# Reading a nanobody interface with Q9W197

The starting design is a 123-residue nanobody that sits against its target, the protein with UniProt accession Q9W197, mainly through its CDR2 and CDR3 loops.

Target sequence: RLRLQDIPALTQDHCRMRDPAEVERIINEFVIGGPERMQIVSDFDYTITKQRTEDGGAVPSSFGIFNACQSLPENFKAETDKLYHKYRPIEIDPHMPIAEKVQYMIEWWTKSGELTSGFPFDQSEIDQIASKYTHALRDRTHEFFADLQRLGIPTLVFSAGLGNSVVSVLRQANVLHPNVKVVSNFLQFRDGLLDGFQQPMIHTFNKNETVLNETSEYYDLVHTRDHIIVMGDSIGDADMASGVPASSHIMKIGFLFDHVEANMKKYMDTFDIVLVDDQTMDVPRTLLSLIEKQHKLNLE

Starting nanobody: EVQLVESGGGLVQPGGSLRLSCAASGFTFSPVYFIGWVRRAPGKGEELVAYIYPSSGDTWYADSVKGRFTISADISKNTAYLQMNSLRVEDTAVYYCARGYPLHWKSWGWDYWGQGTLVTVSS

Predicted complex (target, then binder):
């Protein structure tokens, strides 16, 4: 039975836990079950990618990569910025009921689709822009995905961003292995022209079983995988695995970068592990290592 | 119907070379399809050897084969290849060609498999 004090990566000052005993319990359940009971559900933007590069440069979101493409209409960025400034404050409003927010998210997505319609677009331009950011993944992301592939752990990259960008970055970074699936908003084309986004729409408040129940047999494919690691950088990411059975063990890892002091309590209440200013995959990798090594030792 | 047909297996001495082919039919290569080689040796489970995204040319290799094996694709022939050089006895296995697609829930990982081709490395 593992103790948290014997796991150096989890005792660092930037690694925060509201209930260390619960984290310890979950880790030991993961160890008992081993890699064959594990699955990963992770956001992409600012969860797999860094908030900032080592030289201080900005890392664009998956939509930001698309918006940087030169073949877009001249007014495209200005119009999408207008939508962002209108809807983003609603998305993050701490007081508005979620049901009301959902109506505004549908409106935002609908209008974004209308802007993203009726003109030709060369999808290879996304690859060209994305190639500039394969170095902007969290440190040791390559090793993390290699470990997941080697251990046969199903990995879902679940993003409310633009899936075309997500796939491009992951593929070019050599981490989009056969065990990785991407669920996100993808561009739709009709007669060679953009035609908005493929259905269903994914936004902050349905990035959970609501979308996954609509899109595939996901839960059938992972039904034996009742030990889940969830990774995200925003409060909404904590619910990405809410559709699993109540008997499941879920470890929620939150990456906290912005307004740390103001957000600390809310992140601590939401995530099991909060990583402050951590631009690495070291904690998730440590969990995988423990699961593999200690499970093998227990079988001996 | 989607089919993958392997060829090129056989018996070879250590240090020798073989070239495996995977002829695809029923689909054309696109940016999101990848083609891989998976091997199963006696007493071992399946090992992912290499894969390629044929449209972009992006490749991946297992550490056990890096520098010795090269995966490639010829889009005009709808065929992927695995060039195996400096073969060792531990490379002996049935080699399967497989196709994957990261955006569909038909299966986790690989959605179509070939029949396999036996590679035997012995003196």

All structures and binding outcomes here are computed, not measured. Numbering runs sequentially along each chain, without an antibody scheme.

The binder's Phe34, Leu48, Tyr51 and Trp110 gather around target Pro178. CDR2 meets target Arg171, Leu176 and His177, while CDR3 runs along the strand carrying target Lys181 and Val182 and reaches Phe186 and Tyr218.

## Trial 1

Problem: What does p.Tyr53Asp do in CDR2?

Solution: The modelled interaction gets far weaker, and the starting design stays. Tyr53 lies against target Arg171 and Leu176 and hydrogen-bonds to the Leu176 backbone. With aspartate, the binder cannot be placed reliably. A nearby arginine might seem to invite an acid, but this short one probably replaces neither the ring's surface nor its reach.

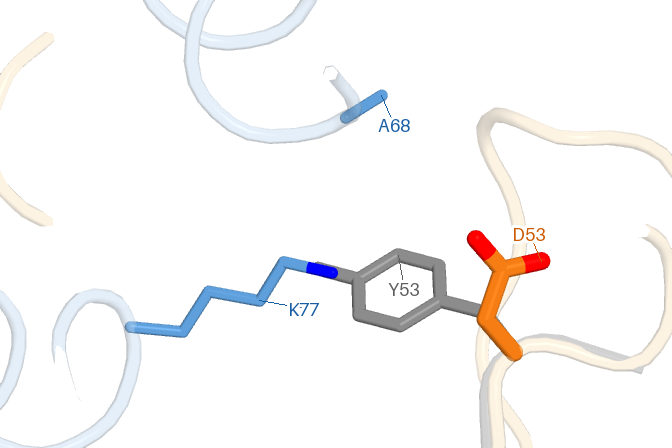
The p.Tyr53Asp site, with the old binder laid onto the new pose, the old side chain gray, the new orange, and target Ala68 and Lys77 blue. Each close-up shows one of several predicted models, with close polar atoms joined by dashes; the description keeps to bonds found in a majority of the models.

## Trial 2

Problem: How does p.Leu103Ala, in CDR3, fare?

Solution: It ranks far lower and is dropped. Leu103 touches target Phe186, whereas the alanine variant has no dependable binding position. A lone methyl group is probably too small to cover this hydrophobic spot.

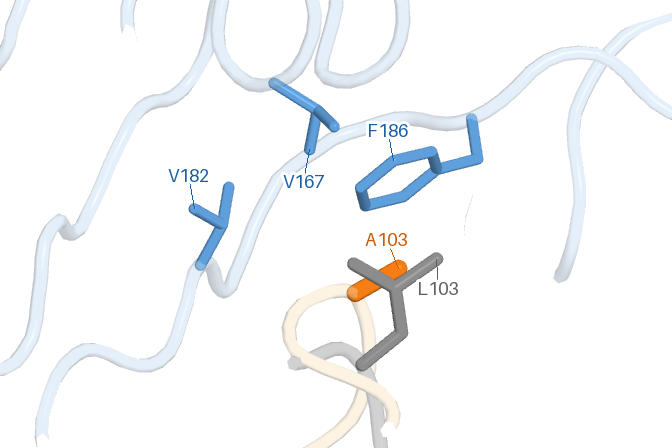
The p.Leu103Ala site with target Val167, Val182 and Phe186.

## Trial 3

Problem: What follows from p.His104Trp in CDR3?

Solution: The ranking barely moves, so histidine stays. His104 makes a backbone hydrogen bond to target Lys181. Tryptophan instead pairs its backbone with target Val182 and rests against Leu156, Lys181, Val183, Leu212 and Tyr218. The contacts do not explain why this extra packing brings no gain.

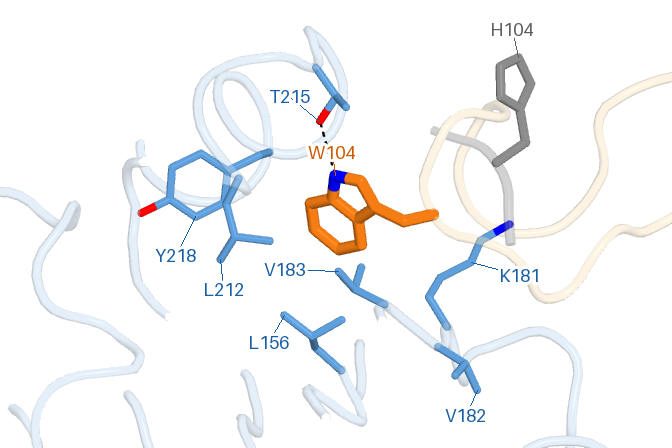
The p.His104Trp site, old binder laid onto the new pose, with target residues including Lys181, Val182 and Tyr218.

## Trial 4

Problem: Where does p.Leu103Val rank?

Solution: Slightly higher, making it the best design so far. Valine keeps the contact with target Phe186, and binder Ser107 and Trp108 gain backbone hydrogen bonds to target Glu217. Unlike alanine, valine seems large enough for the site, and its compact shape may let CDR3 settle differently.

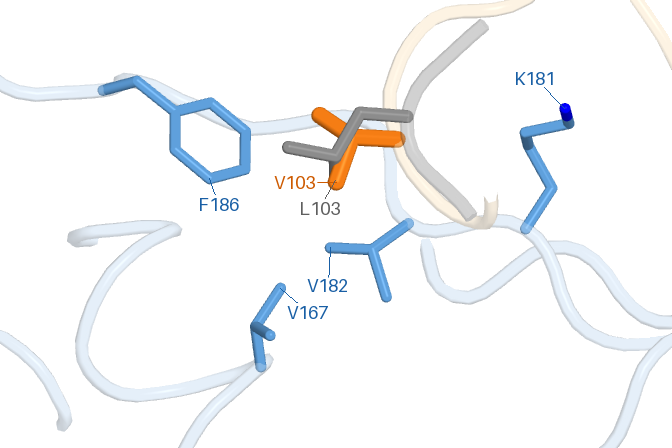
The p.Leu103Val site with target Val167, Lys181, Val182 and Phe186.

## Trial 5

Problem: What happens when CDR3 takes p.Pro102Trp + p.Trp110Ile?

Solution: The modelled interaction becomes much weaker, and neither substitution is kept. Pro102 touches target Leu176 and pairs its backbone with Val182, while binder Trp110 leans on target Pro178. The variant's placement is uncertain. Crowding at 102 or loss of the ring at 110 could be responsible.

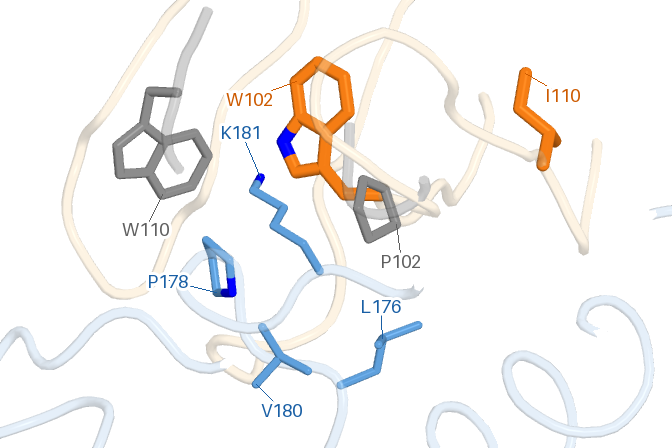
The p.Pro102Trp + p.Trp110Ile sites with target Leu176, Pro178, Val180 and Lys181.

## Trial 6

Problem: How does p.Pro102Phe + p.Trp110Met compare with the best design so far?

Solution: It ranks far lower and is set aside. No trustworthy arrangement replaces the old contacts with target Leu176, Val182 and Pro178. This pair also adds a large ring at 102 while removing one at 110, so the two effects remain entangled.

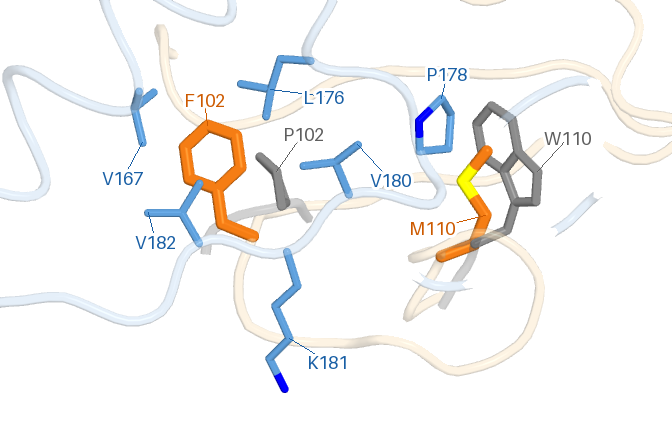
The p.Pro102Phe + p.Trp110Met sites with target residues including Leu176, Pro178 and Val182.

## Trial 7

Problem: What comes of p.Phe34Tyr + p.Trp110Phe, spanning CDR1 and CDR3?

Solution: The modelled interaction gets stronger, and both substitutions carry forward. Each position still touches target Pro178, whose ring suits aromatic neighbours, and binder Trp60 gains a hydrogen bond to target Gln149. The new rings may fit better around the proline, though neither can take the credit alone.

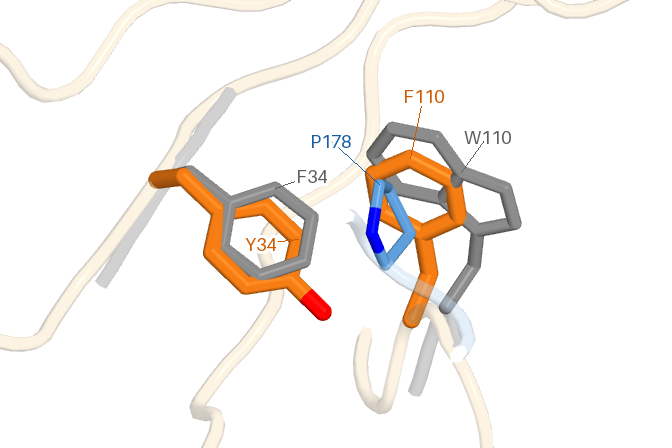
The p.Phe34Tyr + p.Trp110Phe sites around target Pro178.

## Trial 8

Problem: What is the effect of p.Tyr34Trp + p.Phe110Trp?

Solution: The design ranks far lower, so Tyr34 and Phe110 remain. Their packing against target Pro178 gives way to an unreliable placement. The trial 4 design sits well and differs from this variant only in having Phe34, which suggests that Trp34 is too bulky, at least alongside Trp110.

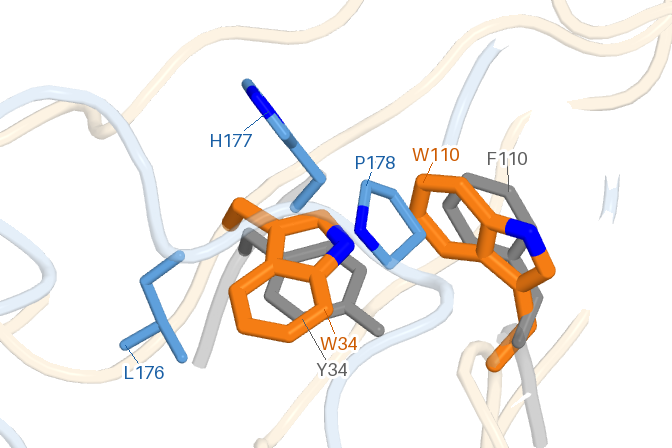
The p.Tyr34Trp + p.Phe110Trp sites with target Leu176, His177 and Pro178.

## Trial 9

Problem: How does the design respond to p.Tyr101Asp in CDR3?

Solution: The modelled interaction gets far stronger, giving a new best design so far. Tyr101 bonds to target Lys181 through its backbone, while Asp101 makes no lasting target contact. Nearby, binder Val103 takes over from His104 in bonding to Lys181. Binder Trp105 leaves target Leu156 and Val183, rests on Lys181 and hydrogen-bonds to the Pro178 backbone. The benefit may therefore be indirect, through a rearranged loop.

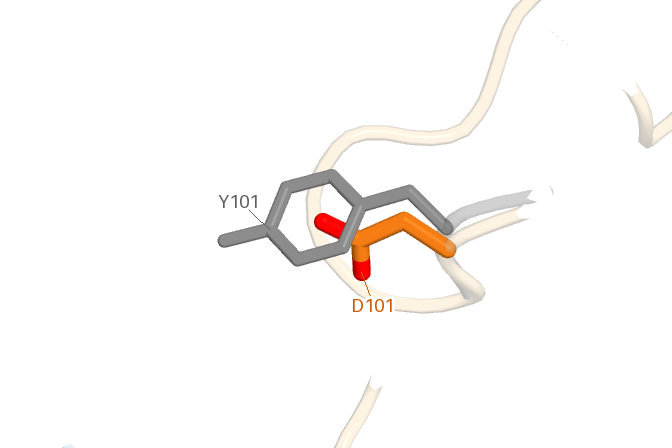
The p.Tyr101Asp site, with no target residue close enough to draw.

## Trial 10

Problem: Where does p.Asp58Gln, in CDR2, leave the design?

Solution: At about the same rank, so aspartate stays. Glutamine still touches target Arg171 but gives up the salt bridge, while binder Trp105 gains contact with target Val222. The aspartate's charge appears dispensable, or its loss is offset.

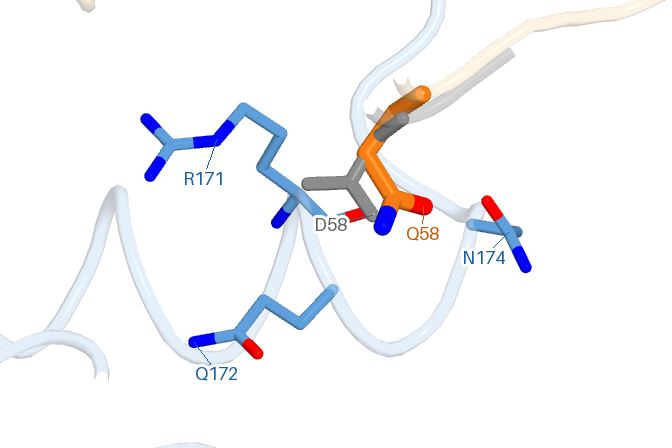
The p.Asp58Gln site with target Arg171, Gln172 and Asn174.

## Trial 11

Problem: What does p.Asp58Glu do at that position?

Solution: It ranks higher and becomes the best design so far. Glutamate keeps the packing and salt bridge with target Arg171 and also reaches Gln172. Since glutamine is similarly long yet brings no gain, length and charge probably help together.

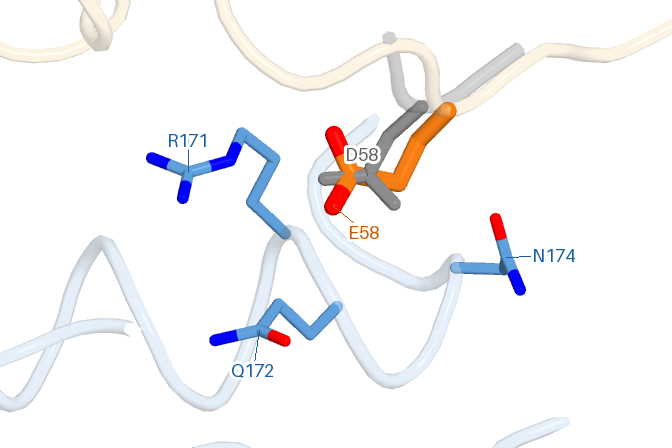
The p.Asp58Glu site with target Arg171, Gln172 and Asn174.

## Trial 12

Problem: How does p.Pro102Val fare in CDR3?

Solution: The modelled interaction is essentially unchanged, and proline stays. Valine preserves the contacts with target Leu176 and the Val182 backbone, and adds packing on Val182. Elsewhere, hydrogen bonds to target Pro178 and Lys181 change partners. Proline's ring seems unnecessary when another compact hydrophobic residue stands in.

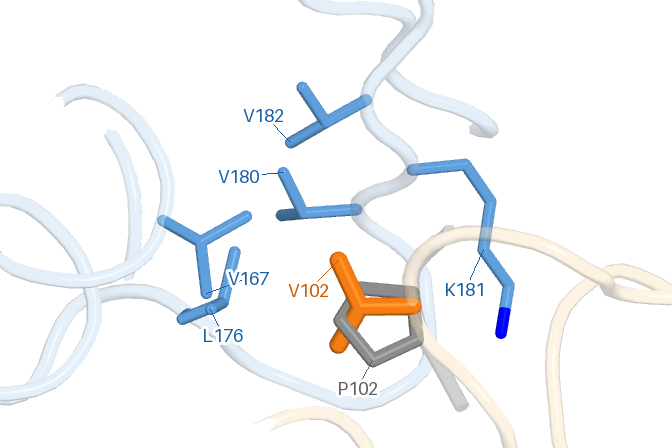
The p.Pro102Val site with target residues including Val167, Leu176 and Val182.

## Trial 13

Problem: What follows from p.Tyr34Leu in CDR1?

Solution: The rank holds roughly level, so tyrosine is retained. Leucine also touches target Pro178. Binder Trp60 gains contact with target His177 and binder Trp108 loses target Arg225, among other shifts. Position 34 apparently needs moderate hydrophobic bulk more than an aromatic ring.

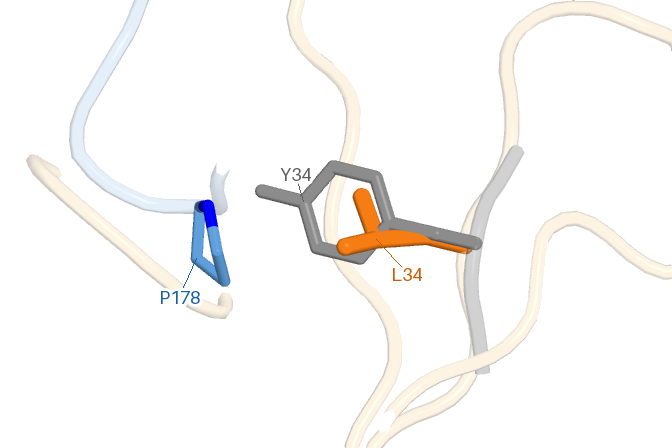
The p.Tyr34Leu site beside target Pro178.

## Trial 14

Problem: What happens with p.Lys106Leu in CDR3?

Solution: The variant ranks about the same and is not kept. Lysine only grazes target Leu221, and leucine merely brushes Ser216 and Leu221. Although some contacts shift elsewhere, this position seems too peripheral for a hydrophobic side chain to help.

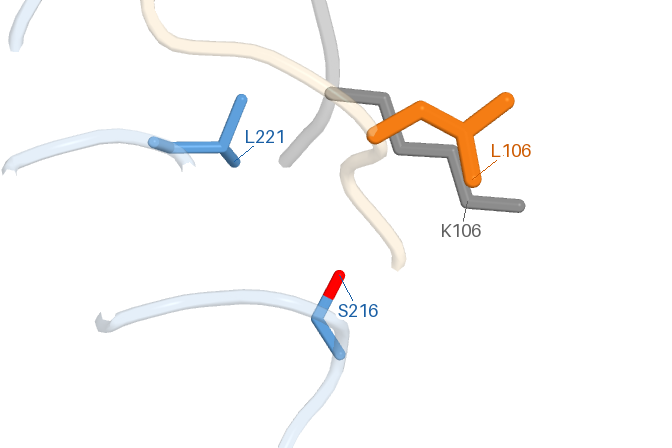
The p.Lys106Leu site with target Ser216 and Leu221.

## What this target wants

The best design overall comes from trial 11 and carries p.Phe34Tyr + p.Asp58Glu + p.Tyr101Asp + p.Leu103Val + p.Trp110Phe. It ranks far higher than the start, with a confidently predicted interface.

Final nanobody: EVQLVESGGGLVQPGGSLRLSCAASGFTFSPVYYIGWVRRAPGKGEELVAYIYPSSGETWYADSVKGRFTISADISKNTAYLQMNSLRVEDTAVYYCARGDPVHWKSWGFDYWGQGTLVTVSS

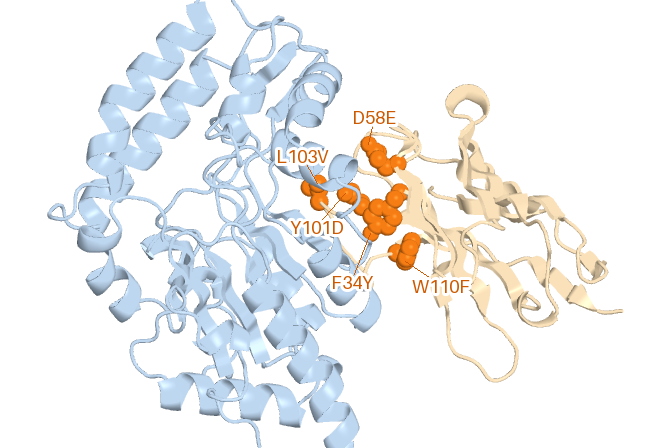
The whole final complex, with the target pale blue, the binder pale orange and side chains that differ from the start as orange spheres.

The predictions favor a hydrophobic cradle around target Pro178, formed by binder Tyr34, Leu48, Tyr51 and Phe110, with leucine also acceptable at 34. In CDR2, they favor Tyr53 against target Arg171 and Leu176, and a long acidic side chain at 58 reaching Arg171 and Gln172.

In CDR3, they favor proline or valine at 102, pairing with the target Val182 backbone, and a branched hydrophobic residue at 103 against target Phe186. Aspartate is preferred to tyrosine at 101, perhaps for loop shape. Binder Trp105 and Trp108, never varied here, cover the target surface around Tyr218, Leu221 and Val222.

The predictions argue against aspartate at 53, alanine at 103, tryptophans at both 34 and 110, and a large ring at 102 combined with a non-aromatic residue at 110.